Redesigning a nanobody against a bacterial cytoplasmic protein

The target is a bacterial cytoplasmic protein, or possibly one domain of it. Its binding site spans strands and loops, where hydrophobic side chains lie among polar and charged ones.

Target sequence: MKSTYLPYSGREGEIKNKVLFERCVTGTLCRWHEYGNKDYHAKYVGEIENGKPYGQGKLTFPNGNKYEGEWKDGKYDGQGTITFSNGDKLVGEYKDGKPWNVKGYDKNENITNKVVNGKKIKN

Starting nanobody: QVQLQESGGGLVQAGGSLRLSCAKSGRTEDIEEMGWFRQAPGKEREFVAAIFLSDDSTNYADSVKGRFTILRDKGMNTAYLQMNSLEPEDTAVYYCAALSLLRRGYLGMSFWGQGTQVTVSS

A model of the two together, with the target as the first chain:
């Protein structure tokens, strides 16, 4: 039994998922580029504005850590999740590129840490 | 602020072994992950290995799996990279890196050492 699937034939829609790479000069000056290599650069897939991540998107680092969620002006901002390569997660609100009000979970979903108003809370 | 100091680099013949050390100091209580990256002449910095301080789980780049081992000494605030079966392609400056949840930086890491040279001759 054959499945009928129409080939792509229309204009691109309004959704604009782009691939960007975060590339740095001297280790401190970083910019978003359309060219890169995931083995060397953090790779972004998602919405962009003015050449930067903005809206929904996912950034994956070469070490396997990743952020998925909301972006503003090239930085984590809004609801999101960092997932570490060991399976630990940091879930909640990010602000200006940093965890702001989040809960940490290990790979077994046990709560491990919290960040409240930008400060890490023990226990 | 966290400071990272690498040591143990040097010249070694192909097939040989070397152990790198990285000592962390300063305000280290918020460090969640330590790792090693390397940068060969004319190339960009690439991931080598990482260890998570919460559970000692590890992750490796495909190019070094089975040859390199990342370890740490909990009591001494030190991470190690044991490098076996070295090849000329492993020649690079090796950088220690550390991640704090409160700070994002280059390649997602928060702090970097100044690097130690490893040279593997054929």
């Amino acid at each position: 039994m054959k499945s009928t699937y129409l080939p792509y034939s229309g204009r691109e829609g309004e959704i604009k998922n782009k691939v960007l790479f975060e590339r740095c000069v001297t280790g401190t000056l970083c910019r978003w580029h359309e060219y890169g290599n995931k083995d060397y650069h953090a790779k972004y897939v998602g919405e962009i504005e003015n050449g930067k991540p903005y809206g929904q998107g996912k950034l994956t680092f070469p070490n396997g850590n990743k952020y998925e969620g909301e972006w503003k002006d090239g930085k984590y901002d809004g609801q999101g999740t960092i997932t570490f390569s060991n399976g630990d997660k940091l879930v909640g609100e990010y602000k200006d590129g940093k965890p702001w009000n989040v809960k940490g979970y290990d790979k077994n979903e046990n709560i491990t840490n919290k960040v409240v108003n930008g400060k890490k809370i023990k226990n | 602020q966290v400071q990272l100091q690498e040591s143990g680099g040097g010249l070694v013949q192909a097939g040989g072994s070397l152990r790198l050390s990285c000592a962390k100091s300063g305000r280290t209580e918020d460090i969640e992950e330590m790792g090693w990256f390397r940068q060969a002449p004319g190339k960009e910095r690439e991931f080598v290995a990482a260890i998570f301080l919460s559970d000692d789980s590890t992750n490796y780049a495909d190019s070094v799996k089975g040859r390199f081992t990342i370890l740490r000494d909990k009591g001494m605030n030190t991470a190690y990279l044991q490098m076996n079966s070295l090849e000329p392609e492993d020649t690079a400056v090796y950088y220690c890196a550390a991640l704090s949840l409160l700070r994002r930086g280059y390649l997602g890491m928060s702090f970097w050492g100044q690097g130690t040279q490893v040279t593997v001759s054929s």

All structures and binding effects here are computed, not measured. Residues are numbered sequentially along each chain, not by an antibody scheme. Every mutation is in the nanobody, whose binding loops are CDR1, CDR2 and CDR3, and each round builds on and is compared with the best design so far.

Round 1 puts glycine in place of Ser54 in CDR2, with glutamine for Leu102 and tyrosine for Arg104 in CDR3. On the target, the serine hydrogen-bonds to Asp88, the leucine touches Val115, and the arginine engages Glu22 and Tyr76. The variant scores far below the start. It has no reliable pose, leaving the cause open.

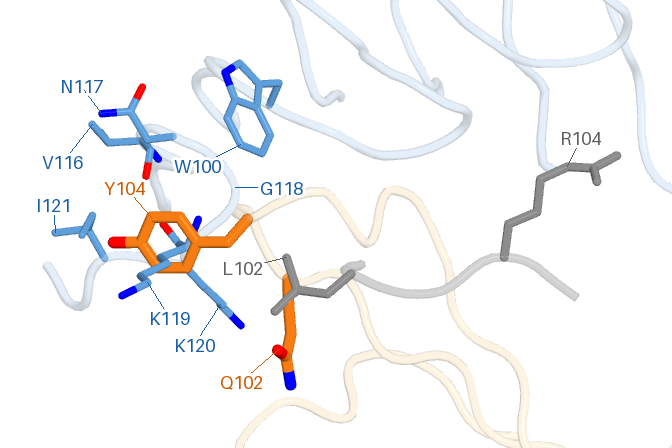
Tyr104 and Gln102 overlaid on the earlier pose near target Trp100 and Lys120, with old side chains gray, new ones orange and target residues blue. Dashes in these pictures mark polar contacts in a single prediction; the text goes by what most predictions agree on, which may be fewer bonds.

Round 2 tries aspartate in place of Glu29 and histidine for Glu32 in CDR1, plus aspartate for Asn59 in CDR2. Glu29 grazes target Lys120, Glu32 forms a salt bridge with it, and Asn59 hydrogen-bonds to target Asn63's backbone. Predicted binding weakens sharply. The pose is uncertain, but losing the charge pair may contribute.

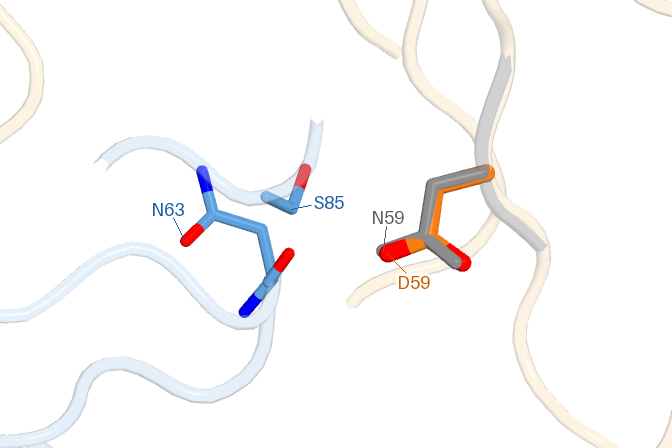
Asp59 overlaid on the earlier pose, beside target Asn63 and Ser85.

Round 3 brings asparagine in place of Asp55, which hydrogen-bonds to target Asn86, and phenylalanine for CDR3's Leu101, which rests against target Phe84 and Leu90. The pair is predicted to strengthen binding and is kept. Asn55 only brushes its partner, while Phe101 spreads across target Leu90, Asn113, Val115 and Lys120. The larger ring may cover this partly hydrophobic patch better, though neither mutation is tested alone.

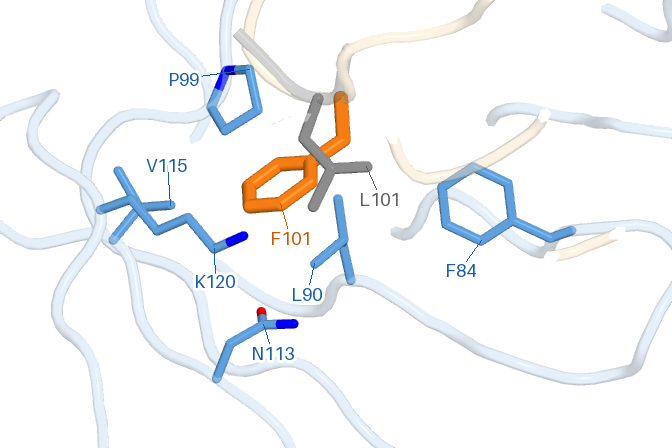
Phenylalanine at 101 among target Phe84, Leu90, Val115 and Lys120.

In round 4, aspartate goes in place of Glu32, the partner of target Lys120, and phenylalanine replaces CDR3's Tyr106, which lies against target Cys24 and Gly27. The result scores far below the best design so far. Both changes are chemically modest, and there is no dependable pose to explain the drop.

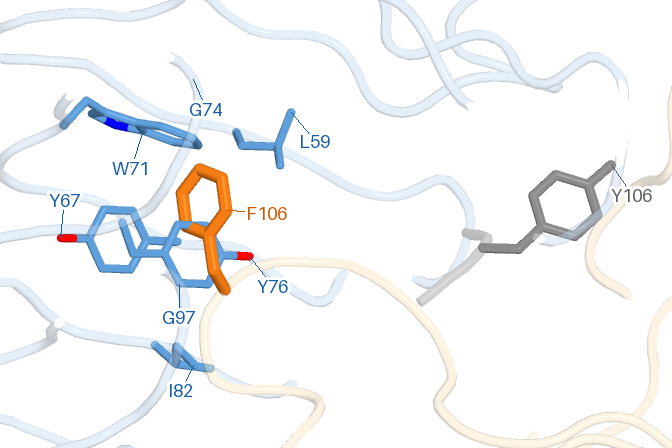
Phe106 overlaid on the earlier pose, near target Tyr67, Trp71 and Tyr76.

Round 5 combines asparagine in place of Ser57, aspartate for Asn59 and isoleucine for Leu99. The first two originals hydrogen-bond to target Asn86 and Asn63, and the leucine touches target Phe84. Binding is predicted to weaken greatly, with no clear pose. Both Asp59 variants fare badly, hinting that a charge suits this backbone contact poorly.

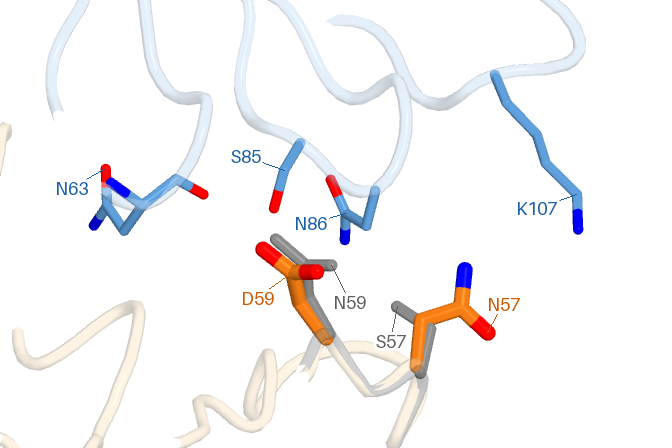
Asp59 and Asn57 overlaid on the earlier pose, near target Asn63 and Asn86.

Round 6 has valine in place of Asp30, lysine for Asn55 and arginine for Ser57. Asp30 currently pairs with target Lys120, while the other two meet target Asn86. This scores far lower. Val30 loses the salt bridge, Lys55 finds no steady partner, and Ser54 lets go of target Asp88. Arg57 pairs with that aspartate but sits near target Lys107, so repulsion may add to the cost.

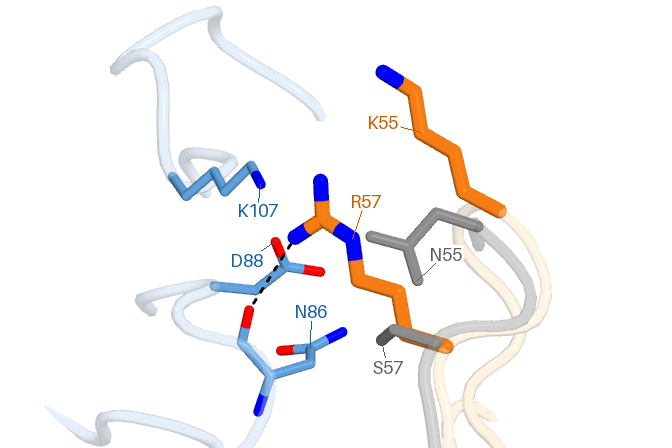
Arginine at 57 and lysine at 55 with target Asn86, Asp88 and Lys107.

Round 7 puts isoleucine in place of Asp30, proline for CDR2's Phe52 and lysine for Arg104. On the target, the aspartate pairs with Lys120, the ring covers Phe84 and Asn86, and the arginine reaches Glu22, Phe61 and Tyr76. Predicted binding falls steeply. No trustworthy pose emerges, though proline could distort the loop.

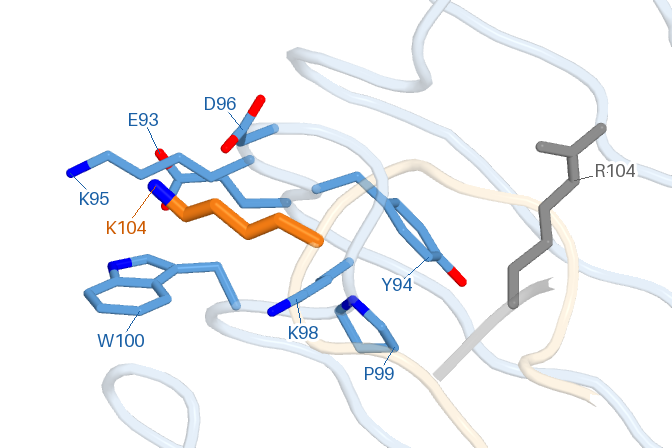
Lys104 overlaid on the earlier pose, near target Glu93, Asp96 and Lys98.

Round 8 tries methionine in place of Phe52 and glycine for Arg104, the residues facing target Phe84 and Phe61 respectively. It scores far below the best design so far, without a reliable pose. Glycine may cost CDR3 both packing and rigidity, but the two effects cannot be separated.

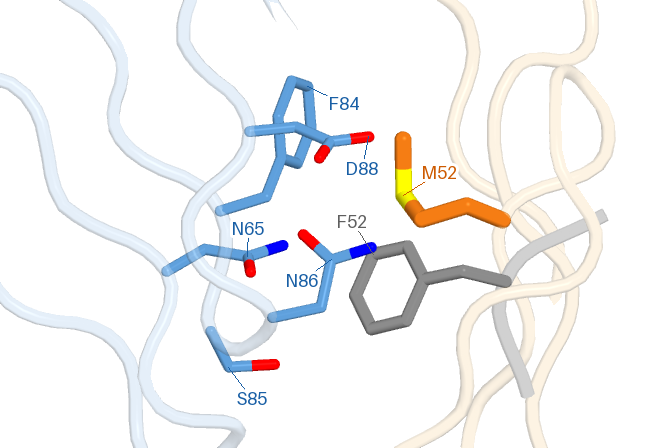
Methionine at 52 with target Asn65, Phe84 and Asn86.

Round 9 uses histidine in place of Phe52, over target Phe84 and Asn86, and glutamine for Asn59, at target Asn63's backbone. Together they are predicted to weaken binding greatly. His52 loses the phenylalanine contact, Gln59 loses the hydrogen bond, and Asp30's salt bridge also goes. Histidine may be too polar here, and glutamine too long.

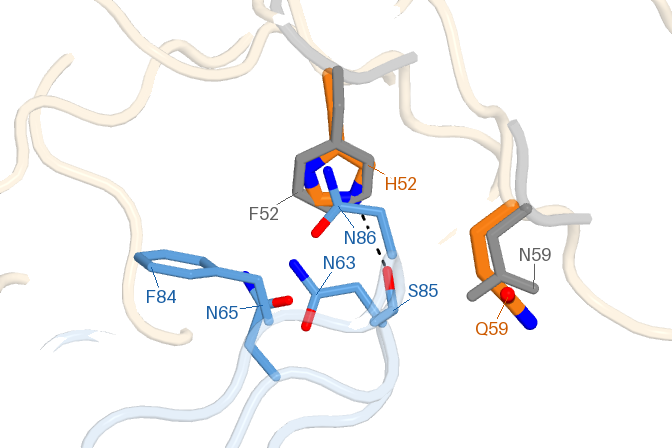
Histidine at 52 and glutamine at 59 with target Asn63, Phe84 and Asn86.

In round 10, threonine goes in place of Asp30, which pairs with target Lys120, and arginine replaces Phe101, on the patch around target Leu90. The variant scores far lower, and its pose is uncertain. Removing an acid and adding a positive charge near the same lysine is plausibly unfavorable.

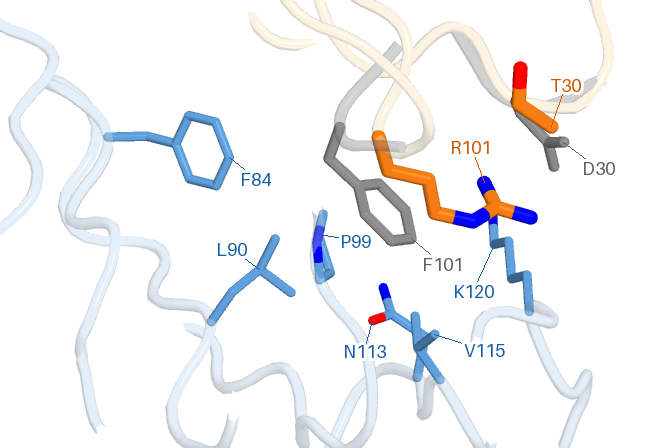
Arg101 and Thr30 overlaid on the earlier pose, near target Leu90, Val115 and Lys120.

Round 11 puts methionine in place of both Phe52 and Leu99, which touch target Phe84, and aspartate for CDR3's Ser100, which has no steady partner. It scores above the best design so far, and all three carry forward. Both methionines keep that contact, Asp100 forms a salt bridge with target Lys120, and Ser54 gains a hydrogen bond to target Asn86. Flexible packing, the added charge or both may help. Since Met52 is tolerated here, suspicion for round 8 shifts toward Gly104.

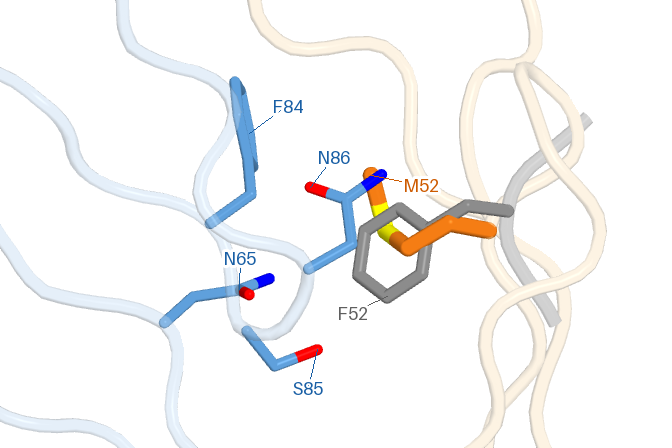
Methionine at 52 beside target Phe84, Ser85 and Asn86.

Round 12 brings leucine in place of Asp30, alanine for Ser54 and valine for Phe101. Their respective target partners are Lys120, the Asn86 and Asp88 pair, and the patch from Phe84 to Lys120. Predicted binding weakens sharply, and the pose shifts. Leu30 touches the lysine without a charge to offer, Ala54 makes no steady contact, and Val101 misses target Asn113, Val115 and Lys120. Any of these losses could matter.

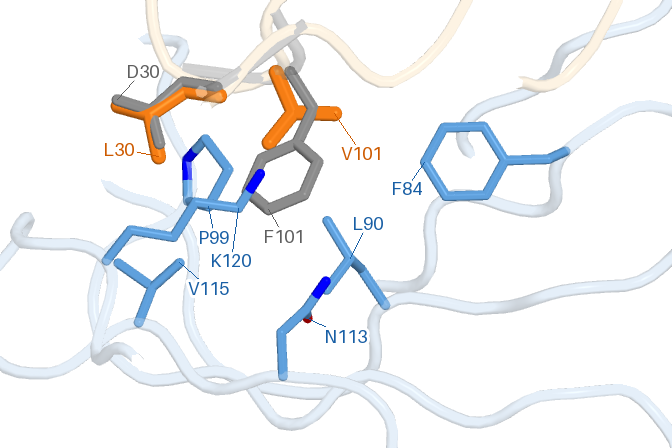
Valine at 101 and leucine at 30 with target Phe84, Leu90 and Lys120.

Round 13 tries leucine in place of Met99, asparagine for Phe101 and tyrosine for Leu102. Between them, the old residues cover target Phe84, Leu90, Pro99, Asn113, Val115 and Lys120. The combination scores far lower. Leu99 keeps its contact, but Asn101 retains only target Leu90 and Tyr102 loses target Pro99, suggesting poorer hydrophobic coverage.

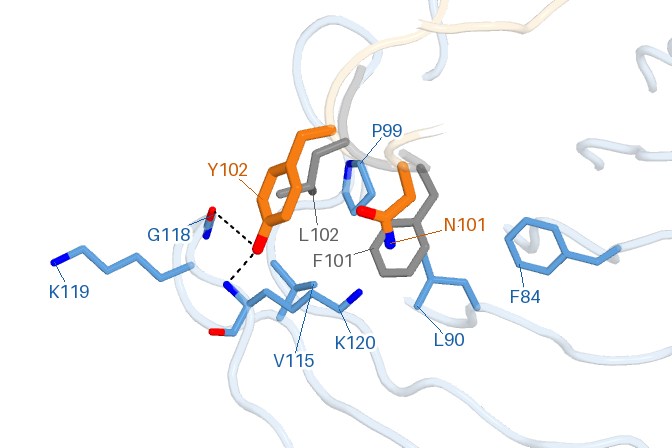
Tyrosine at 102 and asparagine at 101 with target Leu90, Val115 and Lys120.

Round 14 has glycine in place of Ser54, which hydrogen-bonds to target Asn86 and Asp88, and serine for Phe101, on the target's Leu90 patch. This is predicted to weaken binding. The hydrogen bonds vanish, Ser101 only skims the patch, and Asp30's salt bridge is lost. Both replacements are probably too small.

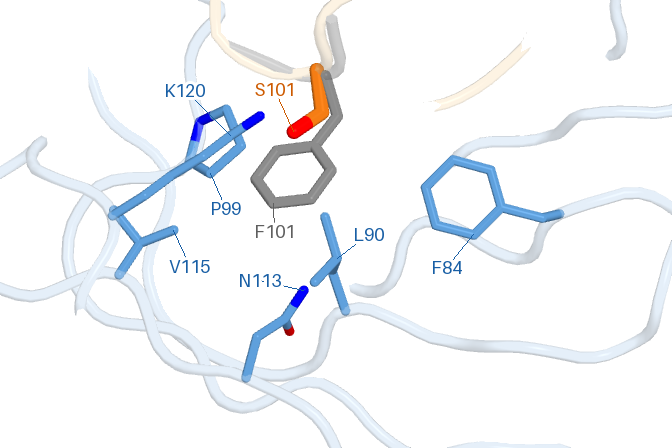
Serine at 101 with target Leu90, Pro99 and Lys120.

Round 15 puts aspartate in place of Glu32, and isoleucine for both Ser57 and Arg104. On the target, the glutamate pairs with Lys120, the serine touches Asn86, and the arginine engages Glu22, Phe61 and Tyr76. The variant scores above the best design so far and replaces it. Asp32 and Ile57 keep their partners, while Ile104 holds only target Phe61. Nonpolar packing apparently suffices at 104, though no single mutation can take the credit. Asp32's acceptance also makes Phe106 the likelier problem in round 4.

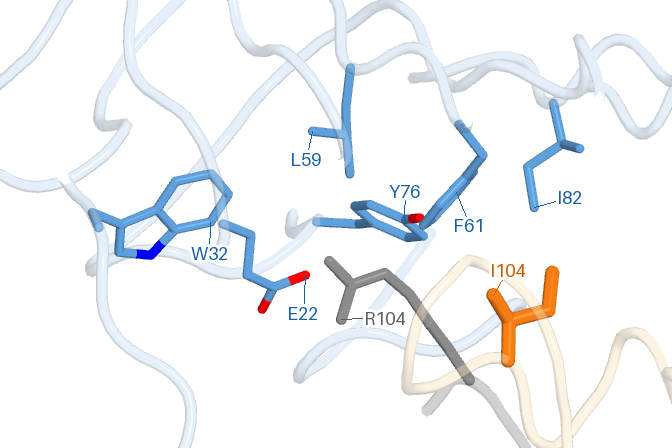
Isoleucine at 104 with target Glu22, Phe61 and Tyr76.

Round 16 tries asparagine in place of Leu107, which rests on target Pro62, and serine for Gly108, which grazes target Phe61. Binding is predicted to weaken greatly. The pose is unreliable, but polar groups in this stretch of CDR3 may suit those nonpolar neighbors poorly.

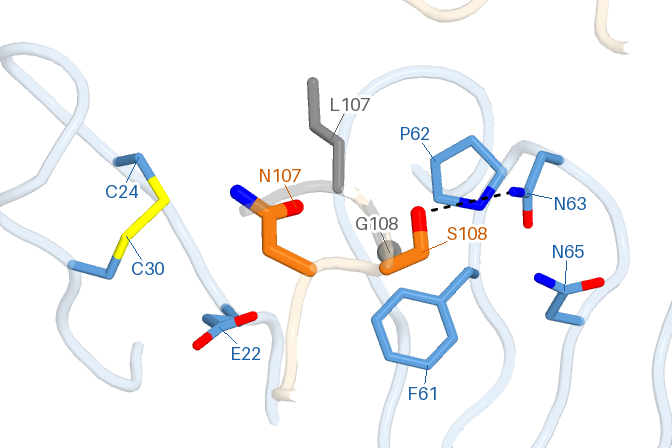
Asparagine at 107 and serine at 108 with target Phe61, Pro62 and Asn63.

The best design overall comes from round 15, includes the mutations of rounds 3 and 11, and scores far above the start with a confidently predicted interface.

Final nanobody: QVQLQESGGGLVQAGGSLRLSCAKSGRTEDIDEMGWFRQAPGKEREFVAAIMLSNDITNYADSVKGRFTILRDKGMNTAYLQMNSLEPEDTAVYYCAAMDFLRIGYLGMSFWGQGTQVTVSS

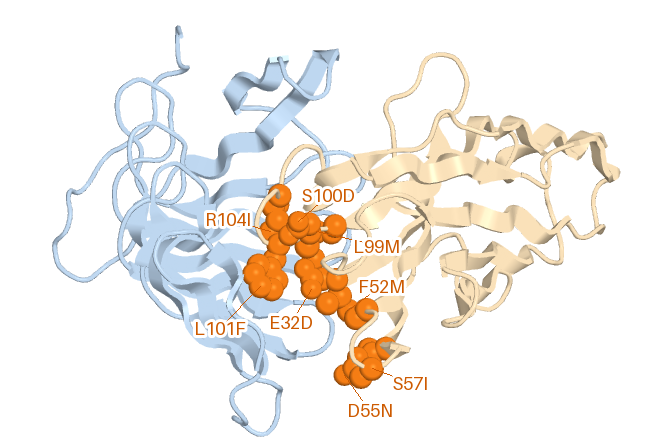
The final complex, with the target pale blue, the nanobody pale orange and mutated side chains as orange spheres.

The predictions favor hydrophobic packing ringed by polar contacts. That means a large nonpolar ring at nanobody position 101 and leucine at 102 over target Leu90, Pro99 and Val115, methionines at 52 and 99 against target Phe84, and Ile104 and Leu107 on target Phe61 and Pro62. Around these, they favor acids at 30 and 32 facing target Lys120, and hydrogen bonds from Ser54 and Asn59. Asp100 stays, though its salt bridge is absent from the final model. Nanobody Tyr106 keeps its contacts, as do the untested Glu33, Glu44, Glu46 and Phe47.

Because mutations always come in groups, the warnings are inferences: avoid small or polar residues at 101, losing the acid at 30, glycine at 54 or 104, and positive charge near target Lys107 or Lys120.